Design review: an antibody Fv against a bacterial SRPBCC domain-containing protein

The target is an SRPBCC domain-containing protein from Bacteria.
Target sequence: MKSLSSEIQIGAPIDLVWKVLTDFANWKDWNPMVTRAEGDAAVGSKLRITMRGPDGKDAMKYEANVITSSAPKSFRWRATAMAGFMLTNDRVFELREEDGRTVFTNREEFKGLMLPLFSGKMSEFVVPMLEEMNKALKAKAEGKS
Starting design, heavy chain (HC) and light chain (LC), each numbered sequentially: VH: DVQLQESGPGLVKPSQSLSLTCSVTGYSDEFFVIYNWIRQFPGNKLEWMGYIDFLGYTRYNPSLKNRVSITRDTSKNQFFLKLNSVTAEDTARYYCTRQEGVISYWGQGTLVTVSA VL: DIVMTQSQKFMSTSVGDRVSITCKASQNVDSYLAWYQQKPGQSPKLLIYSASSRHTGVPDRFTGSGSGTDFTLTINNMKSEDLADYFCQQDKSLPMTFGAGTKLELK

This is the structural model for those sequences.
């Protein structure tokens, strides 16, 4: 398994950050990594995510299943978009309180037989995306969007 | 059943730009797929020029000193190479490739000659 | 850049021989090493990925070995259709880089 993450401190209450984070229908308005997101945070529900490319257009669509959702602390989805492929991807959101602020951890977990072929390059693709989403969530939750 | 086909002018004058198209057919899943441009010089040396990833982000060989750009048109399943300010040293066979963790598909290559 | 060195530019061989082609990386590339075969007028074709895994359709007389900096492609029971150029390539670090190639020739 390979795990890549980014963490940020957000000057907003944990319940507000959770609400912003799990309101997928409004991700398009603040999350620079997507053009569209659909679904809800209920365990077993299906999410449909459209990734934004550097030109601002739709780059890729995928589906994920919500695996855990423990408001306001943790959320996990799993993408199985590559039927017959040897790679799975979990997205994990974790929140904790710290001095009246929220610490948000944004993590990608990868598993599969093909992981060794991809793992040498994954951080170059993944970590910048996590960081940009973190900054945007912070701005939105703090009312600076 | 993925197939890649390069096309473009075979002759380019020095100081001009070289533009090539890679057309892709038969592809299936694009998740984490990378498309590279790789050229082969007279004498067989292979050089990676750059890539465009499944989200449209690009990386380039620093040896090309910002002369290269790679773009795509996903509606046509096409990828493009532009190389500016060419010289005779850019004479090579140019390949597009599809990388699914590893490079498993190569186009047939197209010869580009840079000559006055 | 990681330099990939194939010290033998040419290797003379006979049908039925066991042939070993070497490739050395200037830095550790773990197992991010591929081997390609290229026949005259053709594109490179993937033979071996991850240092030792055969690509689909590659005969089992082709084997790859090594890790880190020292790698070997071995052809057991060499056949006339195996006369080609062979290139190693690392994909641990960008820019990805290739060896200069080894050409197999008949004695």
């Amino acid at each position: 398994m390979k795990s890549l993450s980014s963490e940020i401190q957000i000057g907003a209450p944990i319940d507000l950050v959770w609400k912003v984070l799990t309101d997928f229908a409004n991700w398009k308005d603040w999350n620079p990594m997507v053009t569209r997101a659909e679904g809800d945070a209920a365990v077993g529900s299906k999410l449909r995510i459209t990734m934004r490319g550097p030109d601002g257009k739709d780059a890729m669509k995928y589906e994920a299943n919500v695996i855990t959702s423990s408001a306001p602390k943790s959320f996990r989805w799993r993408a199985t978009a590559m039927a017959g492929f040897m790679l799975t991807n979990d997205r994990v959101f974790e929140l904790r309180e710290e001095d009246g602020r929220t610490v948000f951890t944004n993590r990608e977990e990868f598993k599969g037989l093909m992981l060794p072929l991809f793992s040498g390059k994954m951080s170059e693709f993944v970590v910048p995306m996590l960081e940009e989403m973190n900054k945007a969530l912070k701005a939105k939750a703090e009312g600076k969007s | 059943d993925v197939q890649l086909q390069e096309s473009g002018p075979g002759l380019v004058k020095p100081s001009q730009s070289l533009s090539l198209t890679c057309s892709v057919t038969g592809y299936s899943d694009e998740f984490f797929v990378i498309y590279n441009w790789i050229r082969q010089f007279p004498g067989n040396k292979l050089e990676w020029m750059g890539y465009i990833d499944f989200l449209g982000y690009t990386r380039y060989n620093p040896s090309l000193k910002n002369r290269v750009s790679i773009t795509r048109d996903t509606s046509k399943n096409q990828f493009f190479l532009k190389l500016n300010s060419v010289t005779a040293e850019d004479t090579a066979r140019y390949y597009c490739t599809r990388q699914e963790g590893v490079i498993s598909y190569w186009g047939q290559g197209t010869l580009v000659t840079v000559s006055a | 850049d990681i330099v990939m060195t194939q010290s033998q530019k040419f290797m003379s061989t006979s049908v039925g021989d066991r042939v070993s082609i070497t490739c050395k990386a200037s830095q550790n590339v773990d197992s991010y090493l591929a081997w390609y075969q290229q026949k005259p007028g053709q594109s490179p074709k993937l033979l071996i990925y991850s240092a030792s895994s055969r690509h689909t359709g590659v005969p089992d007389r082709f084997t790859g070995s090594g890790s880190g900096t020292d790698f070997t492609l071995t052809i057991n029971n060499m056949k006339s259709e195996d006369l080609a150029d062979y290139f190693c390539q690392q994909d641990k670090s960008l820019p990805m880089t290739f060896g200069a190639g080894t050409k197999l020739e008949l004695k």
All structures and effects described here were computed from models and interface scores; none was measured by experiment.

The first mutant combined HC Y57N with LC Y32W and D91E, and it was predicted to bind worse than the template, at this point the starting design. In the template, HC Tyr57 (CDR-H2) lay against target Pro54, LC Tyr32 (CDR-L1) against target Leu117, and LC Asp91 (CDR-L3) formed a salt bridge with target Lys121. The mutant had no reliable predicted pose, so its new contacts cannot be read. Asn57 lacks the aromatic ring that met the proline, which may have contributed. The template was unchanged.

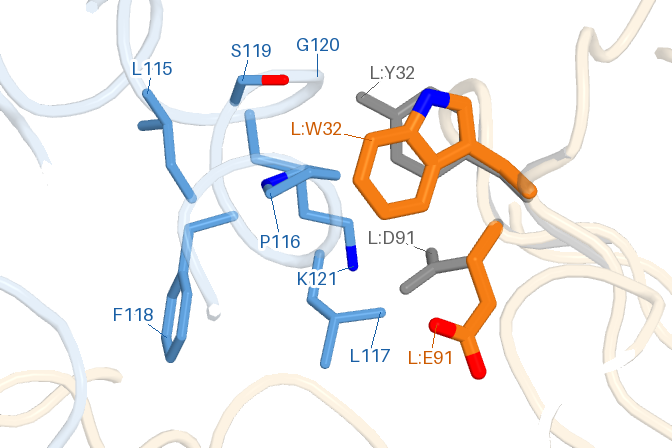
LC Y32W and D91E, modeled on the earlier design's pose, near target Leu117 and Lys121, with old side chains gray, new ones orange and target residues blue. Here and below, any dashes link polar atoms that lie close in one sampled model; the text follows the consensus of the predictions, so the two can differ.

The next mutant carried HC F32Q, I34A, Y57F and V102N. The calculation disfavored it, and the template stayed as it was. HC Phe32 (CDR-H1) had been packed against target Phe110 and Phe118, while HC Ile34 and Val102 (CDR-H3) made only slight contact with target Phe125 and Leu117. No dependable pose was predicted for the mutant. A plausible factor is F32Q, which put a polar side chain where an aromatic one had faced two phenylalanines.

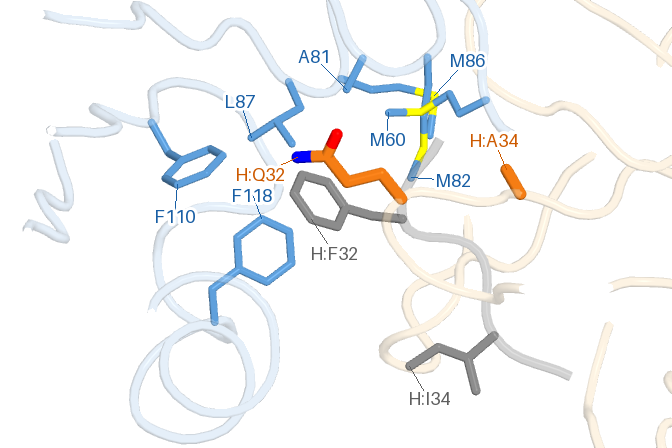
HC F32Q and I34A near target Phe110 and Phe118.

HC I34W, D53N, F54Y and E100Q were then made together, and the set was predicted to be strongly beneficial. All four mutations entered the template. Trp34 reached target Phe118, Lys121 and Phe125; Tyr54 (CDR-H2) kept target Met60 and added Phe125; and Gln100 (CDR-H3) now lay against target Met82. Asn53 touched target Phe125 less than Asp53 had. Even so, a neutral side chain may suit the surroundings of that phenylalanine better than a charged one. The four effects cannot be separated.

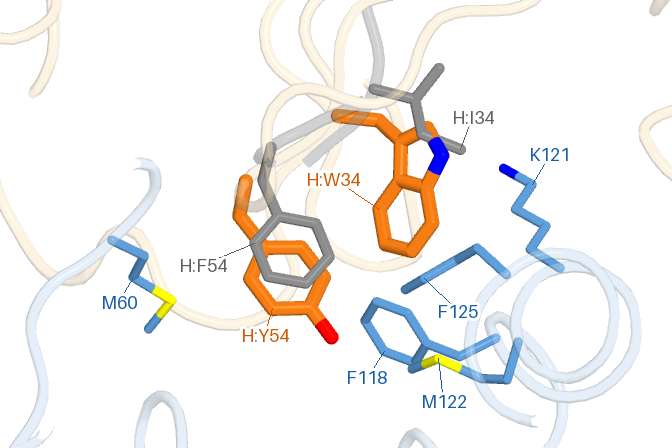
HC F54Y and I34W near target Met60, Phe118, Lys121, Met122 and Phe125.

HC N53D, Y54F and V102A followed, and this mutant was predicted to bind far worse, so none of the three was kept. The direct contacts changed little: Phe54 still met target Met60 and Phe125, and Ala102 still grazed target Leu117. Elsewhere, HC Phe32 lost target Asn89 and HC Trp34 lost target Phe118. The return of a negative charge at position 53 may have contributed, but the contacts alone do not account for so large a drop.

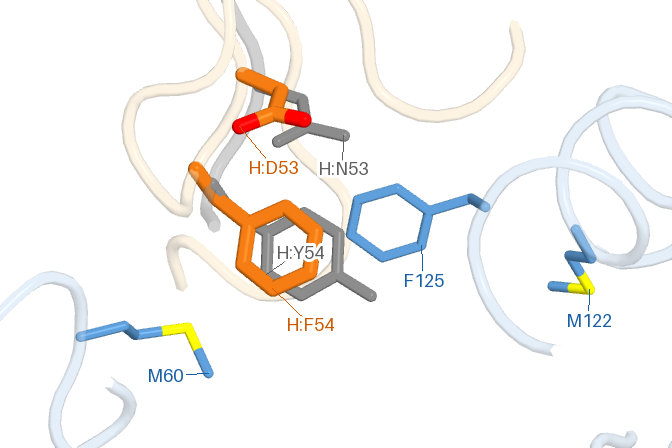
HC Y54F and N53D near target Met60, Met122 and Phe125.

With HC Y54P, Q100A and V102E plus LC Y32F, the calculation gave a worse result, and the template was retained. Pro54 kept target Phe125 but lost Met60, and Ala100 no longer reached target Met82. Glu102 gained a backbone-to-backbone hydrogen bond with target Leu117. LC Phe32 gave up the Tyr side chain's hydrogen bond to the backbone of target Pro116 and moved to Ser119 and Gly120. Losing the aromatic ring at position 54 probably cost packing on Met60.

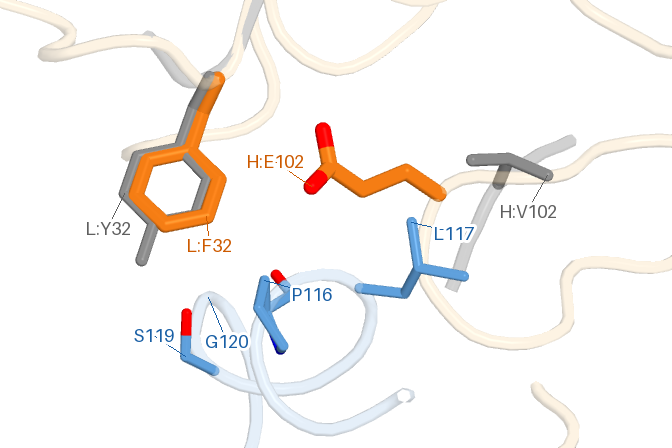
LC Y32F and HC V102E near target Pro116, Leu117, Ser119 and Gly120, with the old binder laid onto the new pose.

HC D29P and Y57I were joined with LC Y49L and D91Y, a combination predicted to be highly deleterious. The template did not change. Its HC Asp29 (CDR-H1) side chain bonded to the backbone of target Met82, HC Tyr57 covered target Pro54, Phe125 and Met129, LC Tyr49 (framework) lay on target Leu117, and LC Asp91 paired with target Lys121. The mutant's pose was too uncertain to interpret. D91Y removed the negative charge facing that lysine, one likely source of loss among four.

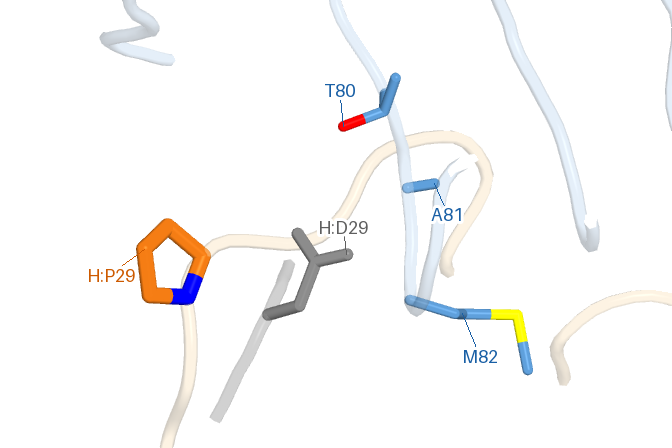
HC D29P near target Thr80, Ala81 and Met82, laid onto the earlier design's pose.

The mutant with HC D29A and Y57Q and LC Y32Q was predicted to bind worse, leaving the template in place. Ala29 and LC Gln32 held no lasting contact with the target, whereas Asp29 and LC Tyr32 had bonded to the backbones of target Met82 and Pro116. Gln57 retained target Phe125 but lost Pro54 and Met129, perhaps because it has no aromatic ring to cover them. New contacts from HC Thr74 to target Asp58 and Ala59 did not offset the change.

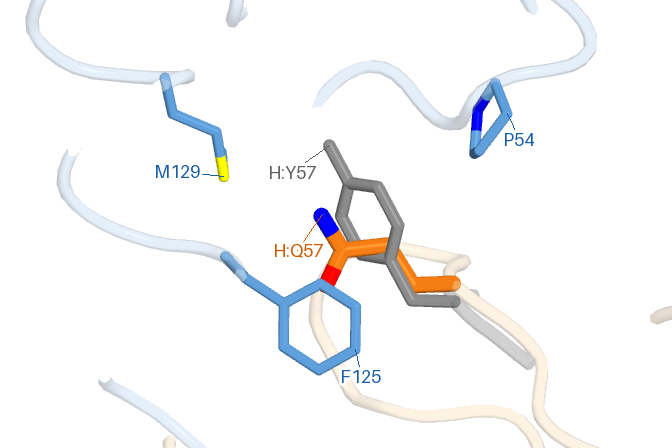
HC Y57Q near target Pro54, Phe125 and Met129.

HC F31Y and L55G, together with LC Y32V, were favored by the calculation, and all three joined the template. Tyr31 (CDR-H1) kept the target patch of Met60, Ala79, Thr80, Ala81 and Asn89, adding Tyr62 and a hydrogen bond to Asn89. Gly55 and LC Val32 made far less contact than the residues they replaced. Meanwhile HC Tyr54 gained target Met51 and a backbone-to-backbone hydrogen bond with target Met60; the smaller Gly55 may have made room for this. No single mutation can be credited.

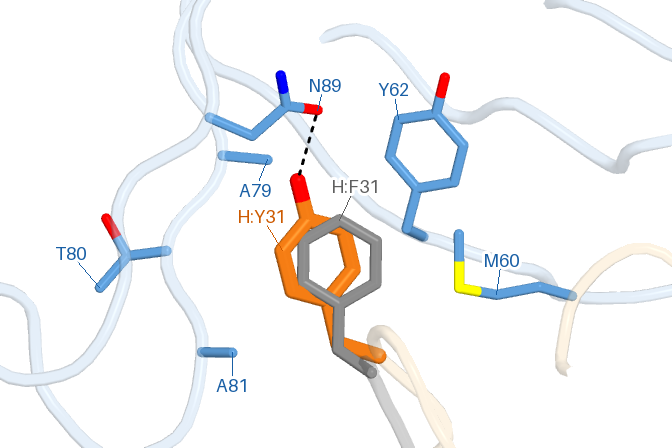
HC F31Y near target Met60, Tyr62, Ala79, Thr80, Ala81 and Asn89.

HC Y31S and G56L with LC V32I came out predicted neutral, and the template was left alone. Ser31 kept only target Ala81 from Tyr31's broad patch. Leu56 (CDR-H2), by contrast, contacted target Gly53, Lys57 and Ala59, where Gly56 had made slight contact. LC Ile32 behaved much like Val32. The larger apolar surface at position 56 may have balanced what was lost at position 31, so this result does not show that Ser31 is harmless.

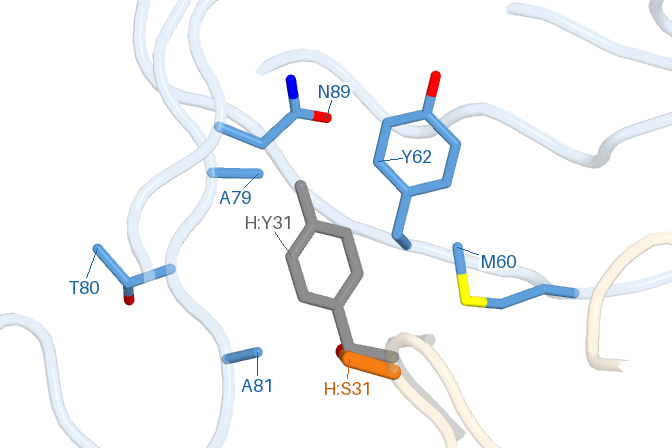
HC Y31S near target Met60, Tyr62, Ala79, Thr80, Ala81 and Asn89.

HC Y31V and G101F were combined with LC D91E, and the calculation strongly disfavored the mutant. The template carried on without them. HC Gly101 (CDR-H3) had sat lightly beside target Met114, Leu117 and Phe118, while Tyr31 held its wide patch and LC Asp91 its salt bridge with target Lys121. The mutant's pose was not trustworthy. Phe is much bulkier than Gly, and there may have been no room for it at position 101.

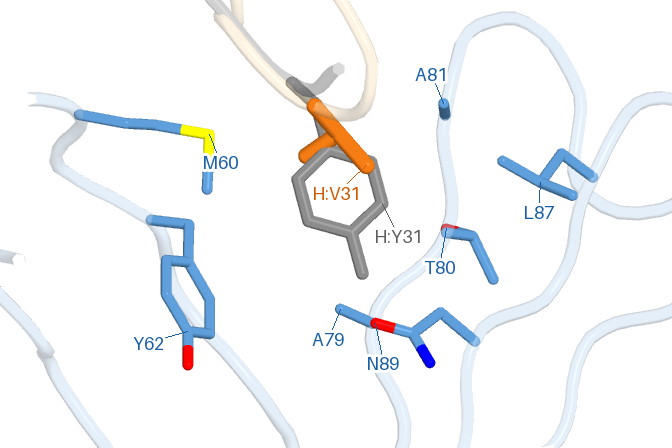
HC Y31V near target Met60, Tyr62, Ala79, Thr80, Ala81, Leu87 and Asn89.

HC D29L, F32Y and Q99D made up the following mutant, which was predicted to bind far worse; the template stood. Phe32 had been surrounded by target Leu87, Asn89, Phe110, Phe118 and Met122, and HC Gln99 (CDR-H3) had hydrogen-bonded to target Lys121. No reliable pose was available for the mutant. The added hydroxyl of Tyr32 may be poorly suited to a largely apolar pocket. Asp99 would bring a charge opposite to that of Lys121, so charge offers no simple explanation there.

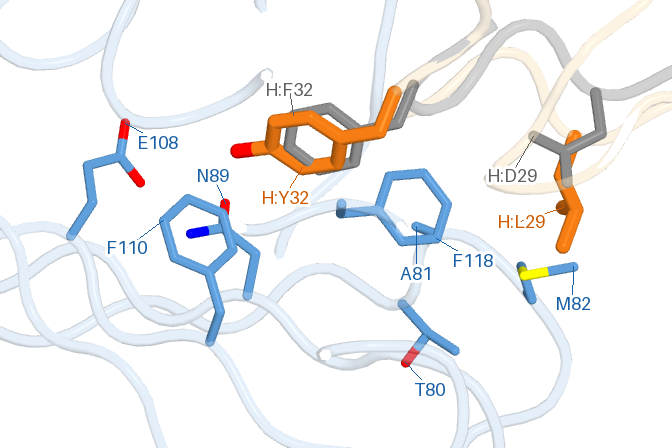
HC F32Y and D29L near target Thr80, Ala81, Met82, Asn89, Glu108, Phe110 and Phe118.

For HC Y54W with LC S50G and D91E, the predicted effect was strongly deleterious, and the template was kept. Yet Trp54 preserved the contacts with target Met51 and Met60, including the backbone hydrogen bond, and LC Glu91 still paired with target Lys121. LC Gly50 (CDR-L2) remained at the edge of target Leu117, as Ser50 had. HC Arg72 (framework) lost its links to target Asp55, Lys57 and Asp58. The contacts do not clearly explain the size of the drop.

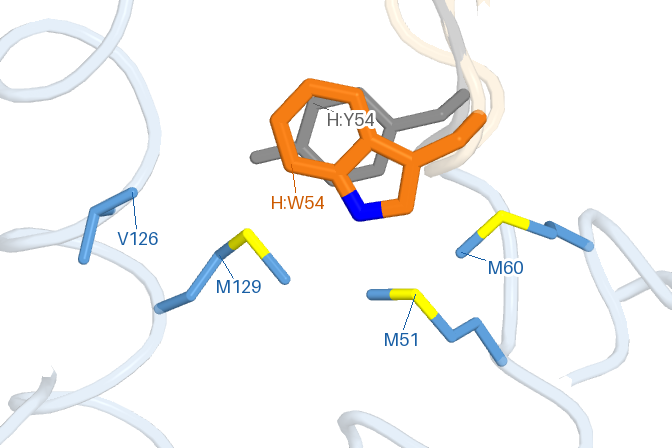
HC Y54W near target Met51, Met60, Val126 and Met129.

HC Y31F, W34D and S104T were predicted to be beneficial together, and all three were carried into the template. Phe31 kept every packing contact of Tyr31 and lost only the hydrogen bond to target Asn89. Asp34 gave up Trp34's packing on target Phe118 and stayed only lightly in touch with Lys121, though its negative charge may suit that lysine. HC Tyr51 (CDR-H2) also moved onto Lys121. Neither Ser104 nor Thr104 (CDR-H3) had a steady target contact.

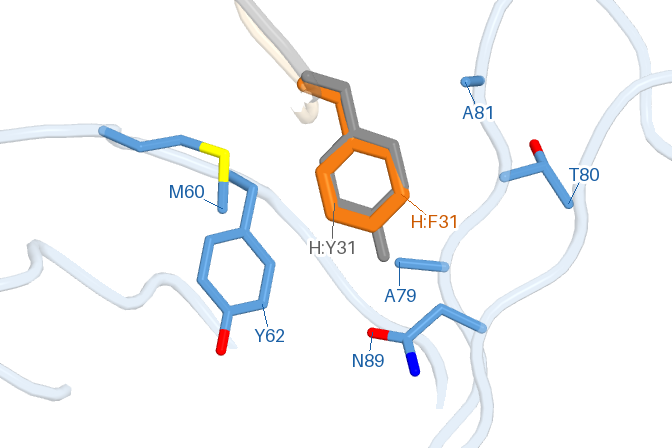
HC Y31F near target Met60, Tyr62, Ala79, Thr80, Ala81 and Asn89.

HC N53D, Y54F, G55L and Y57S were tried together and were heavily disfavored by the calculation, so the template did not move. Phe54 exchanged target Met51 for Phe125 while keeping Met60, and Leu55 took up Met51. Ser57 retained only a trace of contact with target Pro54, losing Phe125 and Met129; it is probably too small to replace Tyr57. HC Tyr51 also left target Lys121. The separate costs of the four mutations remain unknown.

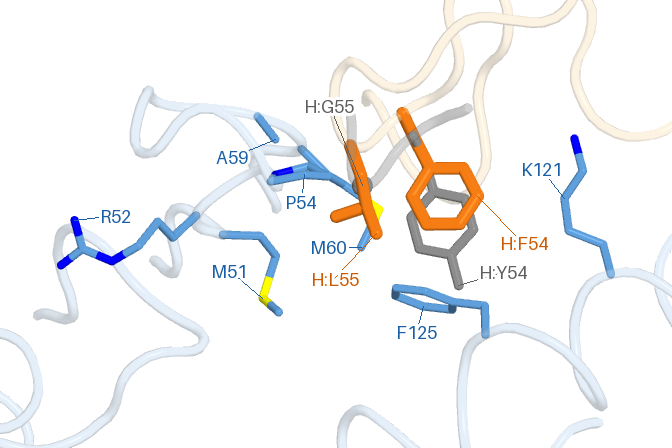
HC Y54F and G55L near target Met51, Arg52, Pro54, Ala59, Met60, Lys121 and Phe125.

HC N53D and Y54F with LC V32Y were predicted to bind far worse, and none was adopted. LC Tyr32 actually gained packing on target Leu117 and a side-chain hydrogen bond to the backbone of Pro116. Phe54 added target Lys121 and Phe125 but lost Met51, while HC Phe31 lost target Met60 and HC Tyr57 lost Met129. The charge at Asp53 may again have been unfavorable, although it had no steady target contact.

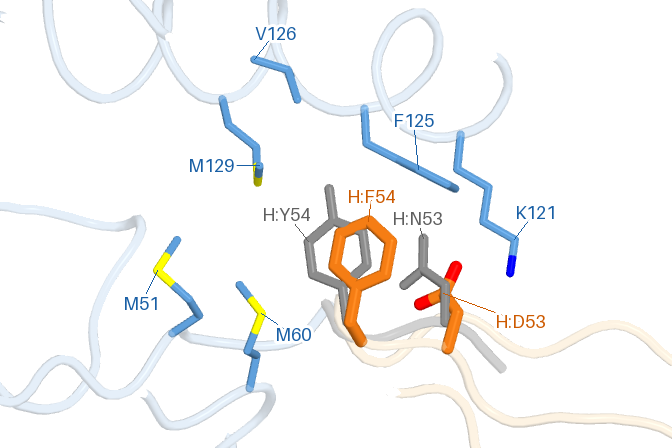
HC Y54F and N53D near target Met51, Met60, Lys121, Phe125, Val126 and Met129.

A mutant with HC F32Y, G56D, Y57W and Q100V was also predicted to be much worse than the template, which remained unchanged. The original residues included Phe32 among target Asn89, Phe110, Phe118 and Met122, Tyr57 on Pro54, Phe125 and Met129, and Gln100 on Met82. The mutant's predicted pose could not be relied on. The polar hydroxyl of Tyr32 beside those phenylalanines is one possible cause, but any of the four could have contributed.

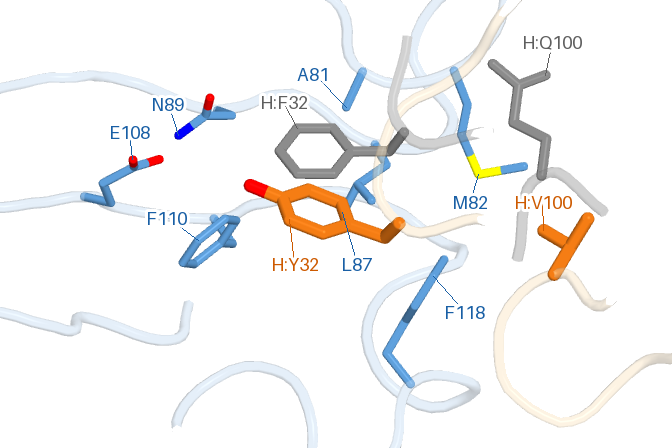
HC F32Y and Q100V near target Ala81, Met82, Leu87, Asn89, Glu108, Phe110 and Phe118.

HC F31H, D34L, Y54L and G56Y formed another mutant, and its predicted binding was far worse. The template was not updated. Phe31 had spanned target Met60, Tyr62, Ala79, Thr80, Ala81 and Asn89, and Tyr54 had held Met51 and Met60. No usable pose emerged for comparison. His31 is more polar than Phe and may suit this mostly apolar patch less well, but the other three mutations cloud that reading.

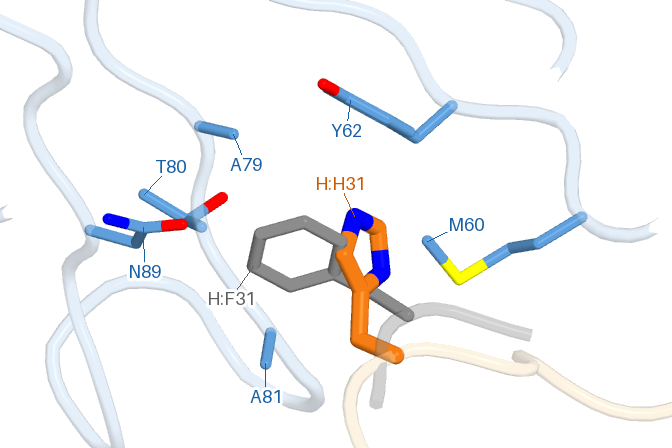
HC F31H near target Met60, Tyr62, Ala79, Thr80, Ala81 and Asn89.

The best design overall was the template formed by HC Y31F, W34D and S104T, predicted to bind far better than the starting design.
Final design: VH: DVQLQESGPGLVKPSQSLSLTCSVTGYSDEFFVDYNWIRQFPGNKLEWMGYINYGGYTRYNPSLKNRVSITRDTSKNQFFLKLNSVTAEDTARYYCTRQQGVITYWGQGTLVTVSA VL: DIVMTQSQKFMSTSVGDRVSITCKASQNVDSVLAWYQQKPGQSPKLLIYSASSRHTGVPDRFTGSGSGTDFTLTINNMKSEDLADYFCQQDKSLPMTFGAGTKLELK

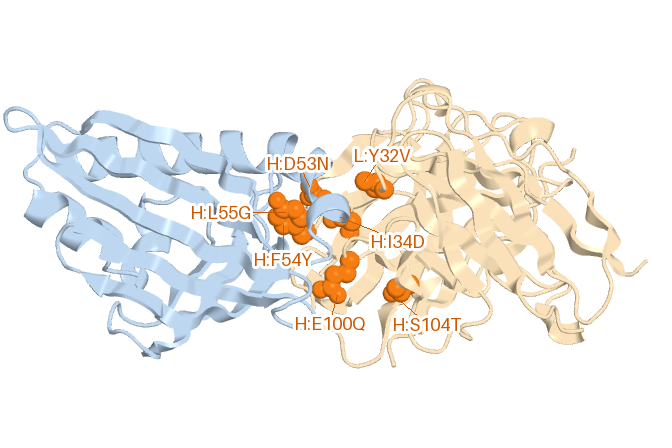
The whole final complex, with the target pale blue, the binder pale orange and side chains that differ from the start shown as orange spheres.

For this target, the predictions favor an aromatic, largely apolar heavy-chain surface framed by a few polar and charged contacts. At HC 31, Phe or Tyr covers the patch from Met60 to Asn89; Val and His appeared only in failing combinations, and Ser in a neutral one. At HC 32, Phe is favored in the pocket around Phe110 and Phe118, since the mutants with Gln or Tyr all scored worse. Tyr is the safest choice at HC 54, against Met51 and Met60, and at HC 57, against Pro54, Phe125 and Met129. No replacement at either position improved on it, though none was tested alone.

Around these, the predictions favor Asn at HC 53, Gly at HC 55 and Gln at HC 100, where it meets Met82. Asp at HC 34 and LC 91 places negative charge near Lys121, and HC Arg59 pairs with Glu124. Glu at LC 91 is not a proven substitute, even where its salt bridge survived. LC 32 looks more tolerant, with Val and Ile giving similar results. The choices to avoid are polar replacements in the aromatic pocket, Asp at HC 53 and added bulk at HC 55 or HC 101, with the caution that every mutation was tested in company.